# A Nanobody on a Blue Copper Domain, Residue by Residue

The target is a blue (type 1) copper domain-containing protein from Sphingomonadales.

Target sequence: MADAQVVEVELSNFDFTPSTIRLDADKAYALHIVNTASGGHDFTAPEFFAASRVAPEDVASVRDGQVELGGGQTATIHLVPSAGTFSLICTHTGHALLGMKGTIVVS

Starting nanobody, numbered sequentially along the chain: QVQLVESGGGLVQAGGSLRLSCAASGITVSEVEMAWYRQDPGKQRALVARISIAGFIAYDDSVKGRFTISRDNAKNTVHLQMNSLKPEDTAVYYCNAYVIRTSRQYWGQGTQVTVSS

In silico complex, binder last:
């Protein structure tokens, strides 16, 4: 996936930016997830990751459809997504209720 | 060949300011993630500030409100403006470039910052 298109997503208190992530199906991406907050957040989208071909070197970073990041940390997940509309949330207690949720649209 | 060259370090009194610069060649600073790290003797390098390709910025809590990372795309340079310096800010500061597509990192040689009380 050396020629993958980079897509960046910010985790903050208490948002995903952008909140709707739009990807093309069957195209290679480098999903770069950036936690700009000092506290922990996660990028949880189990149906999205299950429907994606995740590069073998990045599989360990996606535990149970979740990428967990401590404050200031980043992760890069190389993947090829399949078409669909998928939920995205942060599972840290109360964060989704505060608005930390989004949608991944692959078309 | 990627090269990162830091400058702007030195000796400064507490409460003073320094501006670090990182001149890049062989990469374009707007196309990679750029960061400043610090290293204390006997410790691993620790993140100070990071700016992503889209401009998302993260700071270590100890420097928030005092340090500002910025990118000058025309000069292919990244800066760290260091205000209200404290003796605890004394360290070697390193410029880092992370090429997201390939997951490759590049480091400068570092610049010493010394803050006297």
């Amino acid at each position: 996936m050396a020629d993958a298109q980079v897509v960046e997503v910010e985790l903050s208190n208490f948002d995903f930016t952008p909140s709707t992530i739009r990807l093309d199906a069957d195209k290679a991406y480098a999903l770069h997830i950036v936690n700009t907050a000092s506290g922990g957040h996660d990028f949880t989208a189990p149906e999205f990751f299950a429907a994606s071909r995740v590069a073998p070197e990045d599989v360990a970073s996606v535990r149970d459809g979740q990428v967990e990041l401590g404050g200031g940390q980043t992760a890069t997940i190389h993947l090829v997504p399949s078409a669909g509309t998928f939920s995205l949330i942060c599972t840290h207690t109360g964060h989704a209720l505060l608005g930390m949720k989004g949608t991944i649209v692959v078309s | 060949q990627v090269q990162l060259v830091e400058s702007g370090g030195g000796l400064v009194q507490a409460g003073g300011s320094l501006r670090l610069s990182c001149a890049a060649s062989g990469i374009t600073v707007s196309e990679v993630e750029m960061a400043w790290y610090r290293q204390d003797p006997g410790k691993q390098r620790a993140l100070v500030a990071r700016i992503s390709i889209a401009g998302f910025i993260a700071y270590d809590d100890s420097v928030k409100g005092r340090f500002t990372i910025s990118r000058d795309n025309a000069k292919n340079t990244v800066h760290l403006q260091m205000n209200s310096l404290k003796p605890e800010d004394t360290a070697v500061y390193y410029c880092n470039a992370y090429v997201i597509r390939t997951s490759r990192q590049y480091w400068g040689q570092g610049t010493q910052v010394t803050v006297s009380s």

Every structure and every change in binding described here was computed, not measured.

## CDR2 along the strands at E8 and G72

Round 1 takes the starting design as the incumbent and tests R50→V. In CDR2, the R50 side chain hydrogen-bonds to the backbone of target G72 and packs against target T74. Predicted binding is far weaker with valine, and the incumbent stays. The model settles on no reliable pose, so the new contacts are unknown. Valine is uncharged and cannot hydrogen-bond through its side chain, which probably costs the link to G72.

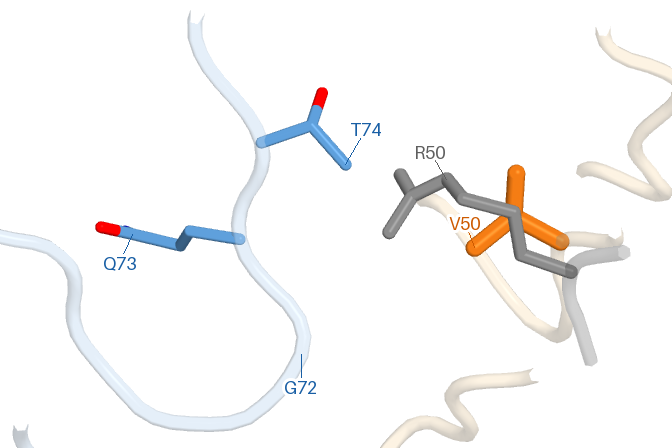
R50→V beside target residues G72, Q73 and T74, with the old side chain in gray, the new one in orange and the target in blue. Only one of the repeated predictions is pictured each time, with dashes for its possible hydrogen bonds; the text follows the consensus of the predictions, so the two can differ.

Round 2 moves to S52→L, also in CDR2. S52 is a small polar residue that hydrogen-bonds to target E8. The mutation underperforms in silico by a wide margin, so the incumbent is kept. Its binding pose is again uncertain. Leucine is bulkier than serine and cannot hydrogen-bond through its side chain, a likely handicap beside a charged glutamate.

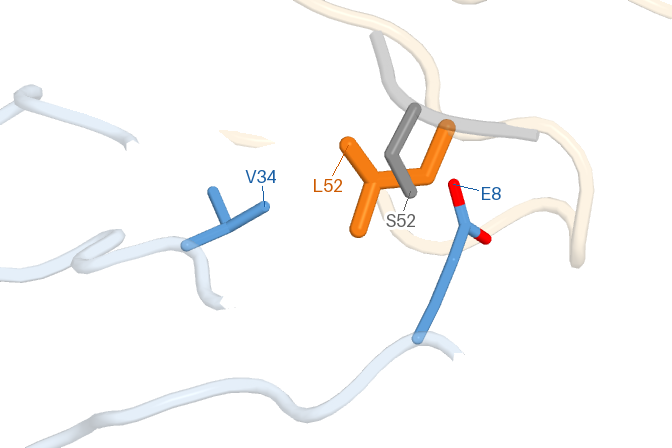
S52→L beside target residues E8 and V34.

Round 3 tests I53→L, a swap between two greasy side chains of similar size. I53 holds target E8 through a backbone hydrogen bond. The leucine version comes out ahead in the prediction and becomes the new incumbent. The backbone bond to E8 remains, and binder R101, over in CDR3, now also packs on target A4. Leucine's different branching may suit this spot better, though the contacts do not settle the point.

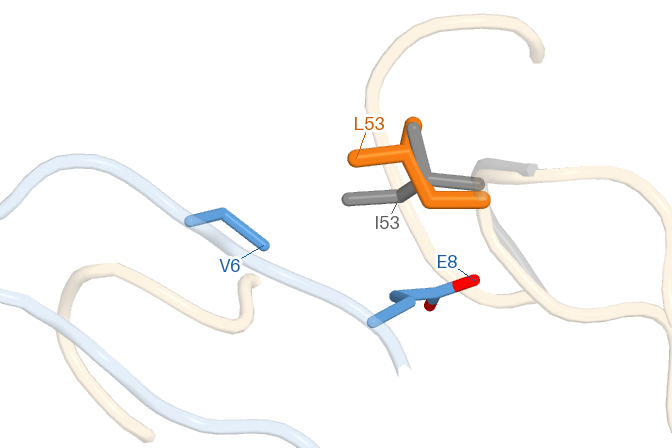
I53→L beside target residues V6 and E8.

Round 4 returns to the serine with S52→N. The residue being replaced still hydrogen-bonds to target E8, and asparagine is polar too. Predicted binding is greatly reduced, and the incumbent holds. No trustworthy pose emerges. Since asparagine can also hydrogen-bond, its larger size is the likelier problem.

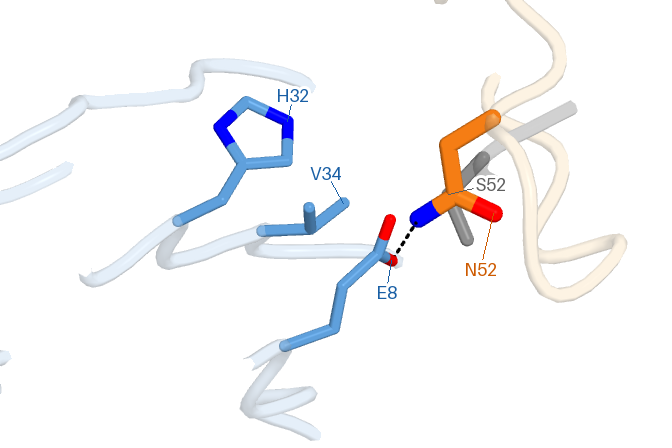
S52→N beside target residues E8, H32 and V34.

## CDR1 and CDR3 around H32

Round 5 combines E33→R/Y98→K/R101→E. In CDR1, E33 hydrogen-bonds to target H32 and packs on it, despite sitting near the like-charged target E8. In CDR3, Y98 packs on H32 and hydrogen-bonds to target T76, while R101 packs on target A2, D3 and A4 and makes a backbone hydrogen bond to target H78. The trio is predicted to be severely harmful, and the incumbent remains. With no dependable pose, the damage cannot be assigned to any one mutation. Placing a positive charge near E8 does not, at least, rescue the set.

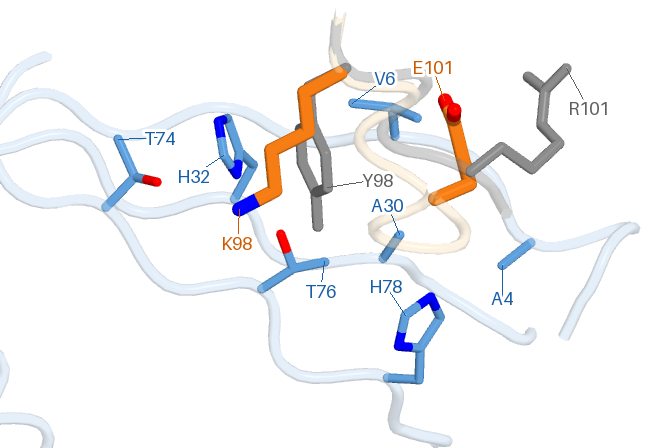
Y98→K and R101→E laid onto the earlier design's pose, near target residues including H32, T76 and H78.

Round 6 tests I100→G in CDR3. I100 packs its hydrophobic side chain on target V6 and H32. With glycine, the design falls far behind in the prediction, and the incumbent stays. The pose is not reliable, but glycine has no side chain with which to replace that packing, which probably explains the loss.

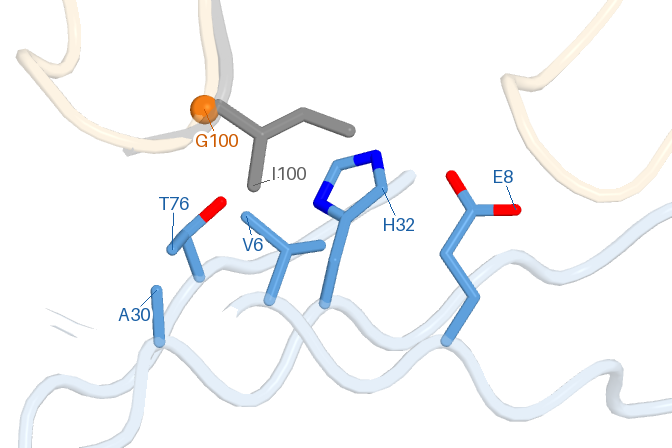
I100→G laid onto the earlier design's pose, near target residues including V6 and H32.

Round 7 turns to T102→R, also in CDR3. T102 has no steady contact with the target. The arginine is predicted to be harmful, and the incumbent is retained. R102 finds no steady contact of its own, while neighboring R101 loses its packing on target A2 and A4 and its backbone hydrogen bond to H78. The larger, charged side chain may disturb its neighbor.

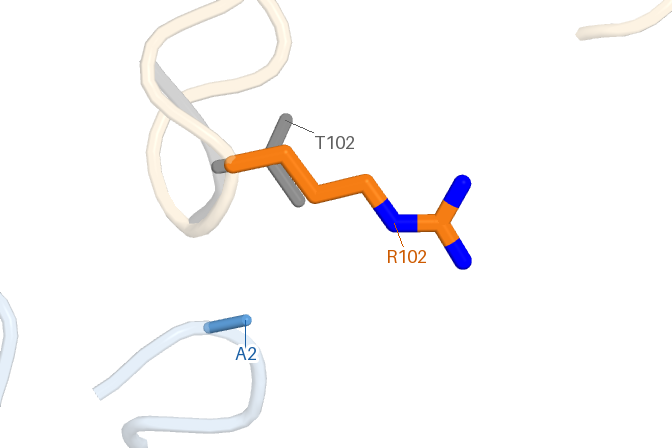
T102→R, with target residue A2 the only one drawn.

Round 8 joins E33→T/S52→M/Y98→T. The old residues are the H32-binding glutamate, the serine bonded to target E8, and the tyrosine that reaches H32 and T76. Predicted binding is much weaker, leaving the incumbent in place. The pose is unclear and the mutations came together, so none can be singled out. Methionine is, however, another bulkier side chain at position 52.

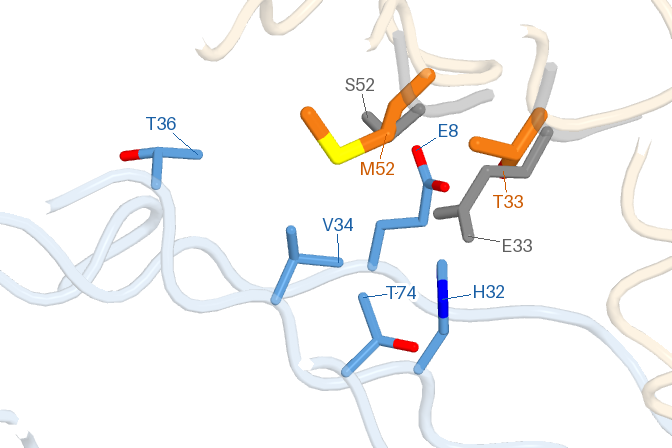
E33→T and S52→M near target residues including E8, H32 and T74.

Round 9 combines S52→Q/F56→L/I100→K. S52 hydrogen-bonds to target E8, F56 in CDR2 packs on target E10 and T17, and I100 packs on V6 and H32. The combination underperforms in silico by a large margin, and the incumbent stands. Again there is no firm pose and no way to divide the blame. One plausible contributor is lysine's charge, a poor match for the hydrophobic contact with V6.

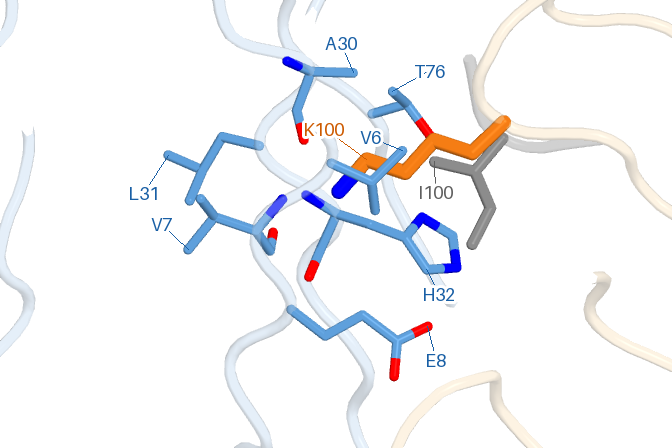
I100→K laid onto the earlier design's pose, near target residues including V6, E8 and H32.

## The edges of CDR2 and CDR3

Round 10 brings A58→Y/V99→I/S103→E. A58, in CDR2, packs on target T36. V99, in CDR3, has no steady target contact, and S103 only grazes target T76 and H78. Together the mutations outperform the incumbent in silico and replace it. Y58 keeps T36 and adds G71 and G72; E103 packs on T76 and H78, though it sits near the like-charged target D58; I99 still touches nothing steadily. Binder L47 loses its packing on G72, and R101 its packing on A4. Tyrosine's broader surface may help, but this round cannot separate the three.

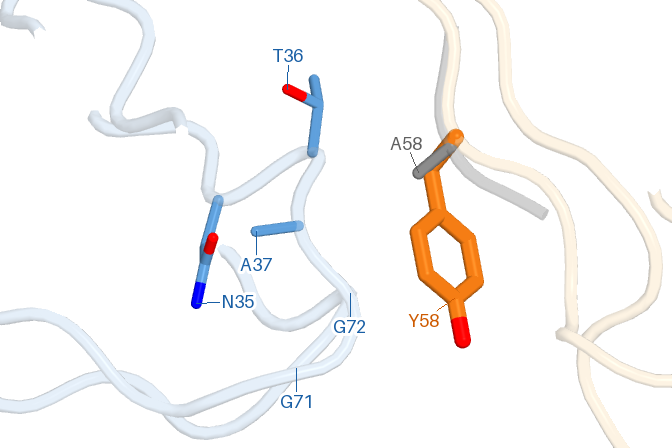
A58→Y beside target residues including T36, G71 and G72.

Round 11 tests F56→P. The phenylalanine packs on target E10 and T17. Predicted binding is essentially unchanged, so the incumbent is kept. Proline still packs on E10 but gives up T17, while binder L47 regains G72. That exchange may balance out.

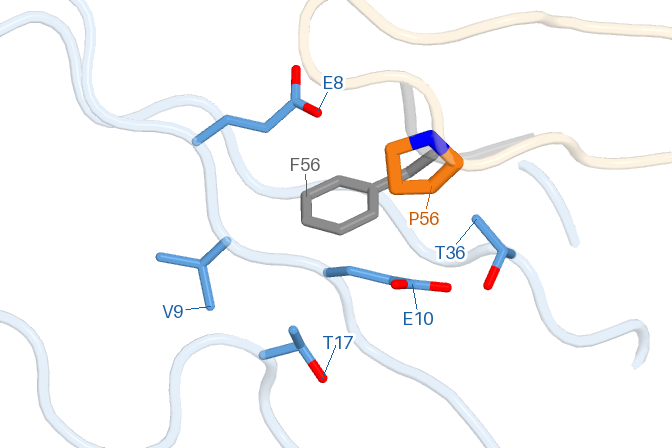
F56→P beside target residues including E8, E10 and T17.

Round 12 tries Q105→D, near the end of CDR3. Q105 has no steady contact with the target. The aspartate is predicted to be helpful, and the design carrying it becomes the incumbent. D105 makes no steady contact either, so the interface does not explain the gain.

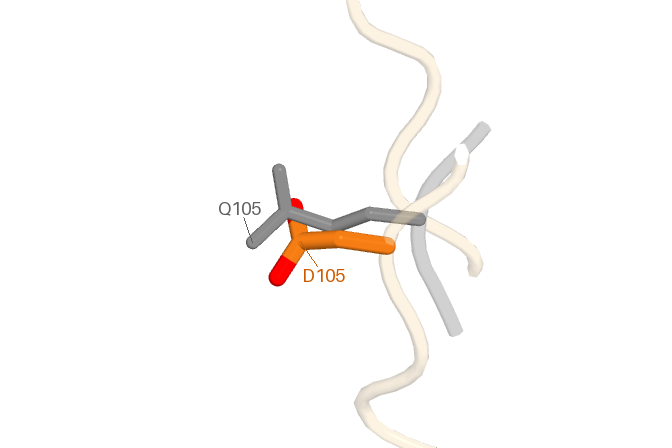
Q105→D, with no target residue close enough to be drawn.

Round 13 combines Y58→A/Y98→L/I99→V. Y58 packs on target T36, G71 and G72, Y98 packs on H32 and hydrogen-bonds to T76, and I99 has no steady contact. The set comes out behind in the prediction, and the incumbent stays. A58 keeps only T36, and L98 merely brushes H32. New packing by L47 on G72, and by F56 on E8 and V9, does not make up the difference. Leucine cannot form tyrosine's side-chain hydrogen bond, but the loss belongs to the set as a whole.

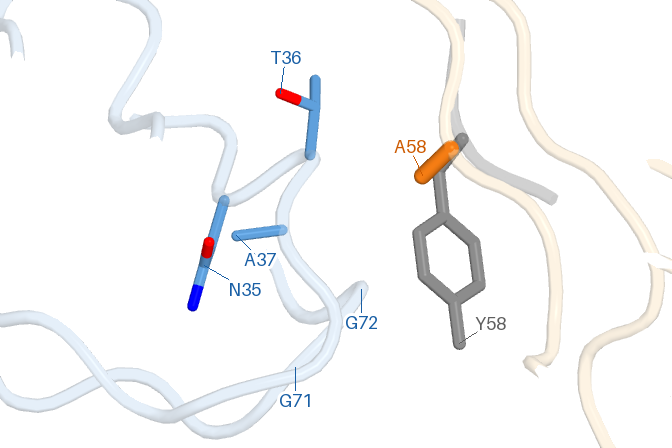
Y58→A beside target residues including T36, G71 and G72.

## Back to the center: E33, L53, F56 and Y58

Round 14 isolates E33→L. E33 hydrogen-bonds to target H32 and packs on it, with E8's like charge nearby. Predicted binding is far weaker, and the incumbent holds. L33 still packs on H32 and no longer places a negative charge near E8, yet it cannot replace the hydrogen bond, probably the greater cost. Y98 also loses its contacts with H32 and T76, and R50 its packing on T74.

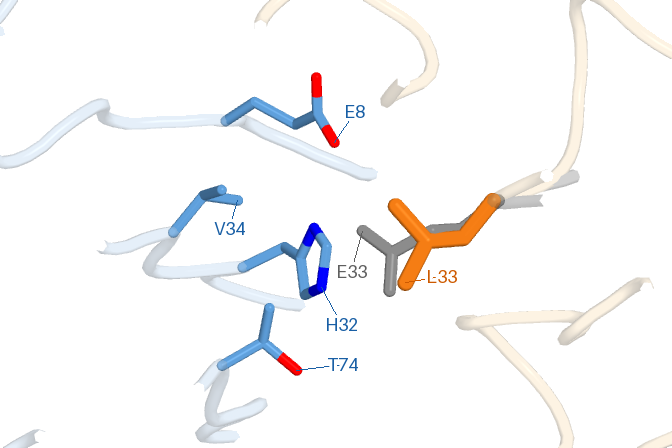
E33→L beside target residues including E8, H32 and T74.

Round 15 revisits F56 with F56→N, replacing the ring that packs on target E10 and T17 with a small polar group. The mutation is predicted to be strongly harmful, so the incumbent remains. N56 gains a hydrogen bond to E8 and keeps E10 but drops T17. Elsewhere, Y98 loses its hydrogen bond to T76 and R101 its packing on A2. The new polar contact evidently does not compensate in the model.

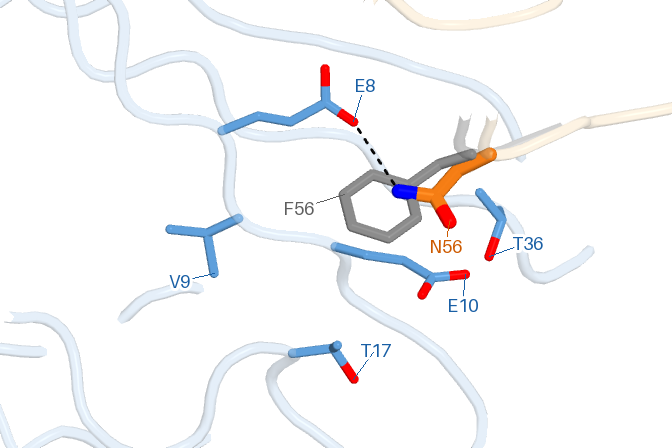
F56→N beside target residues including E8, E10 and T17.

Round 16 tests L53→F. L53 now packs on target V6 and E8 while keeping its backbone hydrogen bond to E8. Predicted binding is reduced, and the incumbent stays. F53 retains the backbone bond and V6 but loses its packing on E8, even as F56 gains E8 and R101 gains V6. The larger aromatic ring probably fits less well here.

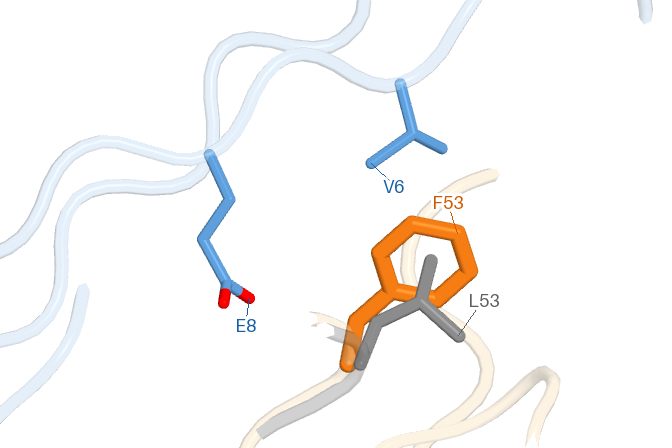
L53→F beside target residues V6 and E8.

Round 17 tests Y58→L alone. The tyrosine packs on target T36, G71 and G72. Leucine underperforms in silico by a wide margin, and the incumbent is unchanged. L58 keeps T36 and G72 but loses G71; E33 and Y98 stop packing on H32, and R50 on T74. Leucine lacks tyrosine's aromatic ring and hydroxyl, which may matter at this edge.

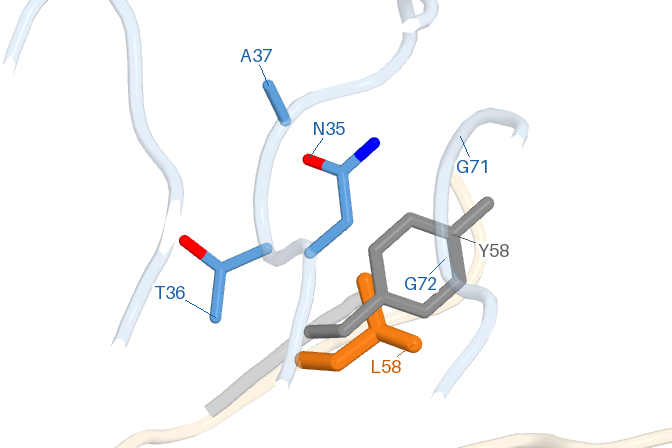
Y58→L beside target residues including T36, G71 and G72.

## What this target wants from a binder

The incumbent after round 12 is the best design overall. It carries I53→L, A58→Y, V99→I, S103→E and Q105→D, and its predicted binding is far stronger than the starting design's.

Final nanobody: QVQLVESGGGLVQAGGSLRLSCAASGITVSEVEMAWYRQDPGKQRALVARISLAGFIYYDDSVKGRFTISRDNAKNTVHLQMNSLKPEDTAVYYCNAYIIRTERDYWGQGTQVTVSS

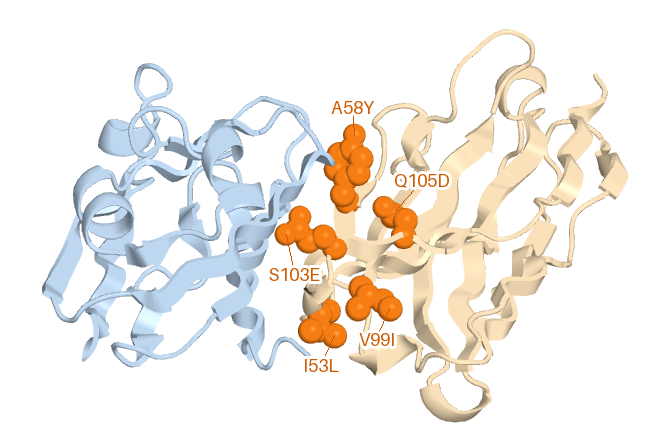
The whole final complex, with the target in pale blue, the nanobody in pale orange and the side chains that differ from the start as orange spheres.

The predictions favor a small serine at position 52, beside target E8: every replacement tried was larger and fell far behind, though two came in combinations. At 53 they favor leucine over isoleucine or phenylalanine. Position 50 calls for a side chain that can hydrogen-bond to G72, as arginine does; valine is the only alternative tested.

Around H32, they favor keeping E33 for its hydrogen bond, despite the like charge of E8, and a hydrophobic residue at 100. Y98 and R101 make several contacts each, but their replacements were tried only in combinations, so their individual importance is less certain.

At the edge, tyrosine at 58 is favored over leucine; the comparison with alanine is clouded by accompanying mutations. Position 56 accepts proline in place of phenylalanine but not asparagine. Arginine at 102 is best avoided, even though that position has no steady contact. E103 arrived in a helpful set and its own share is unknown, while the benefit of D105 remains unexplained by contacts.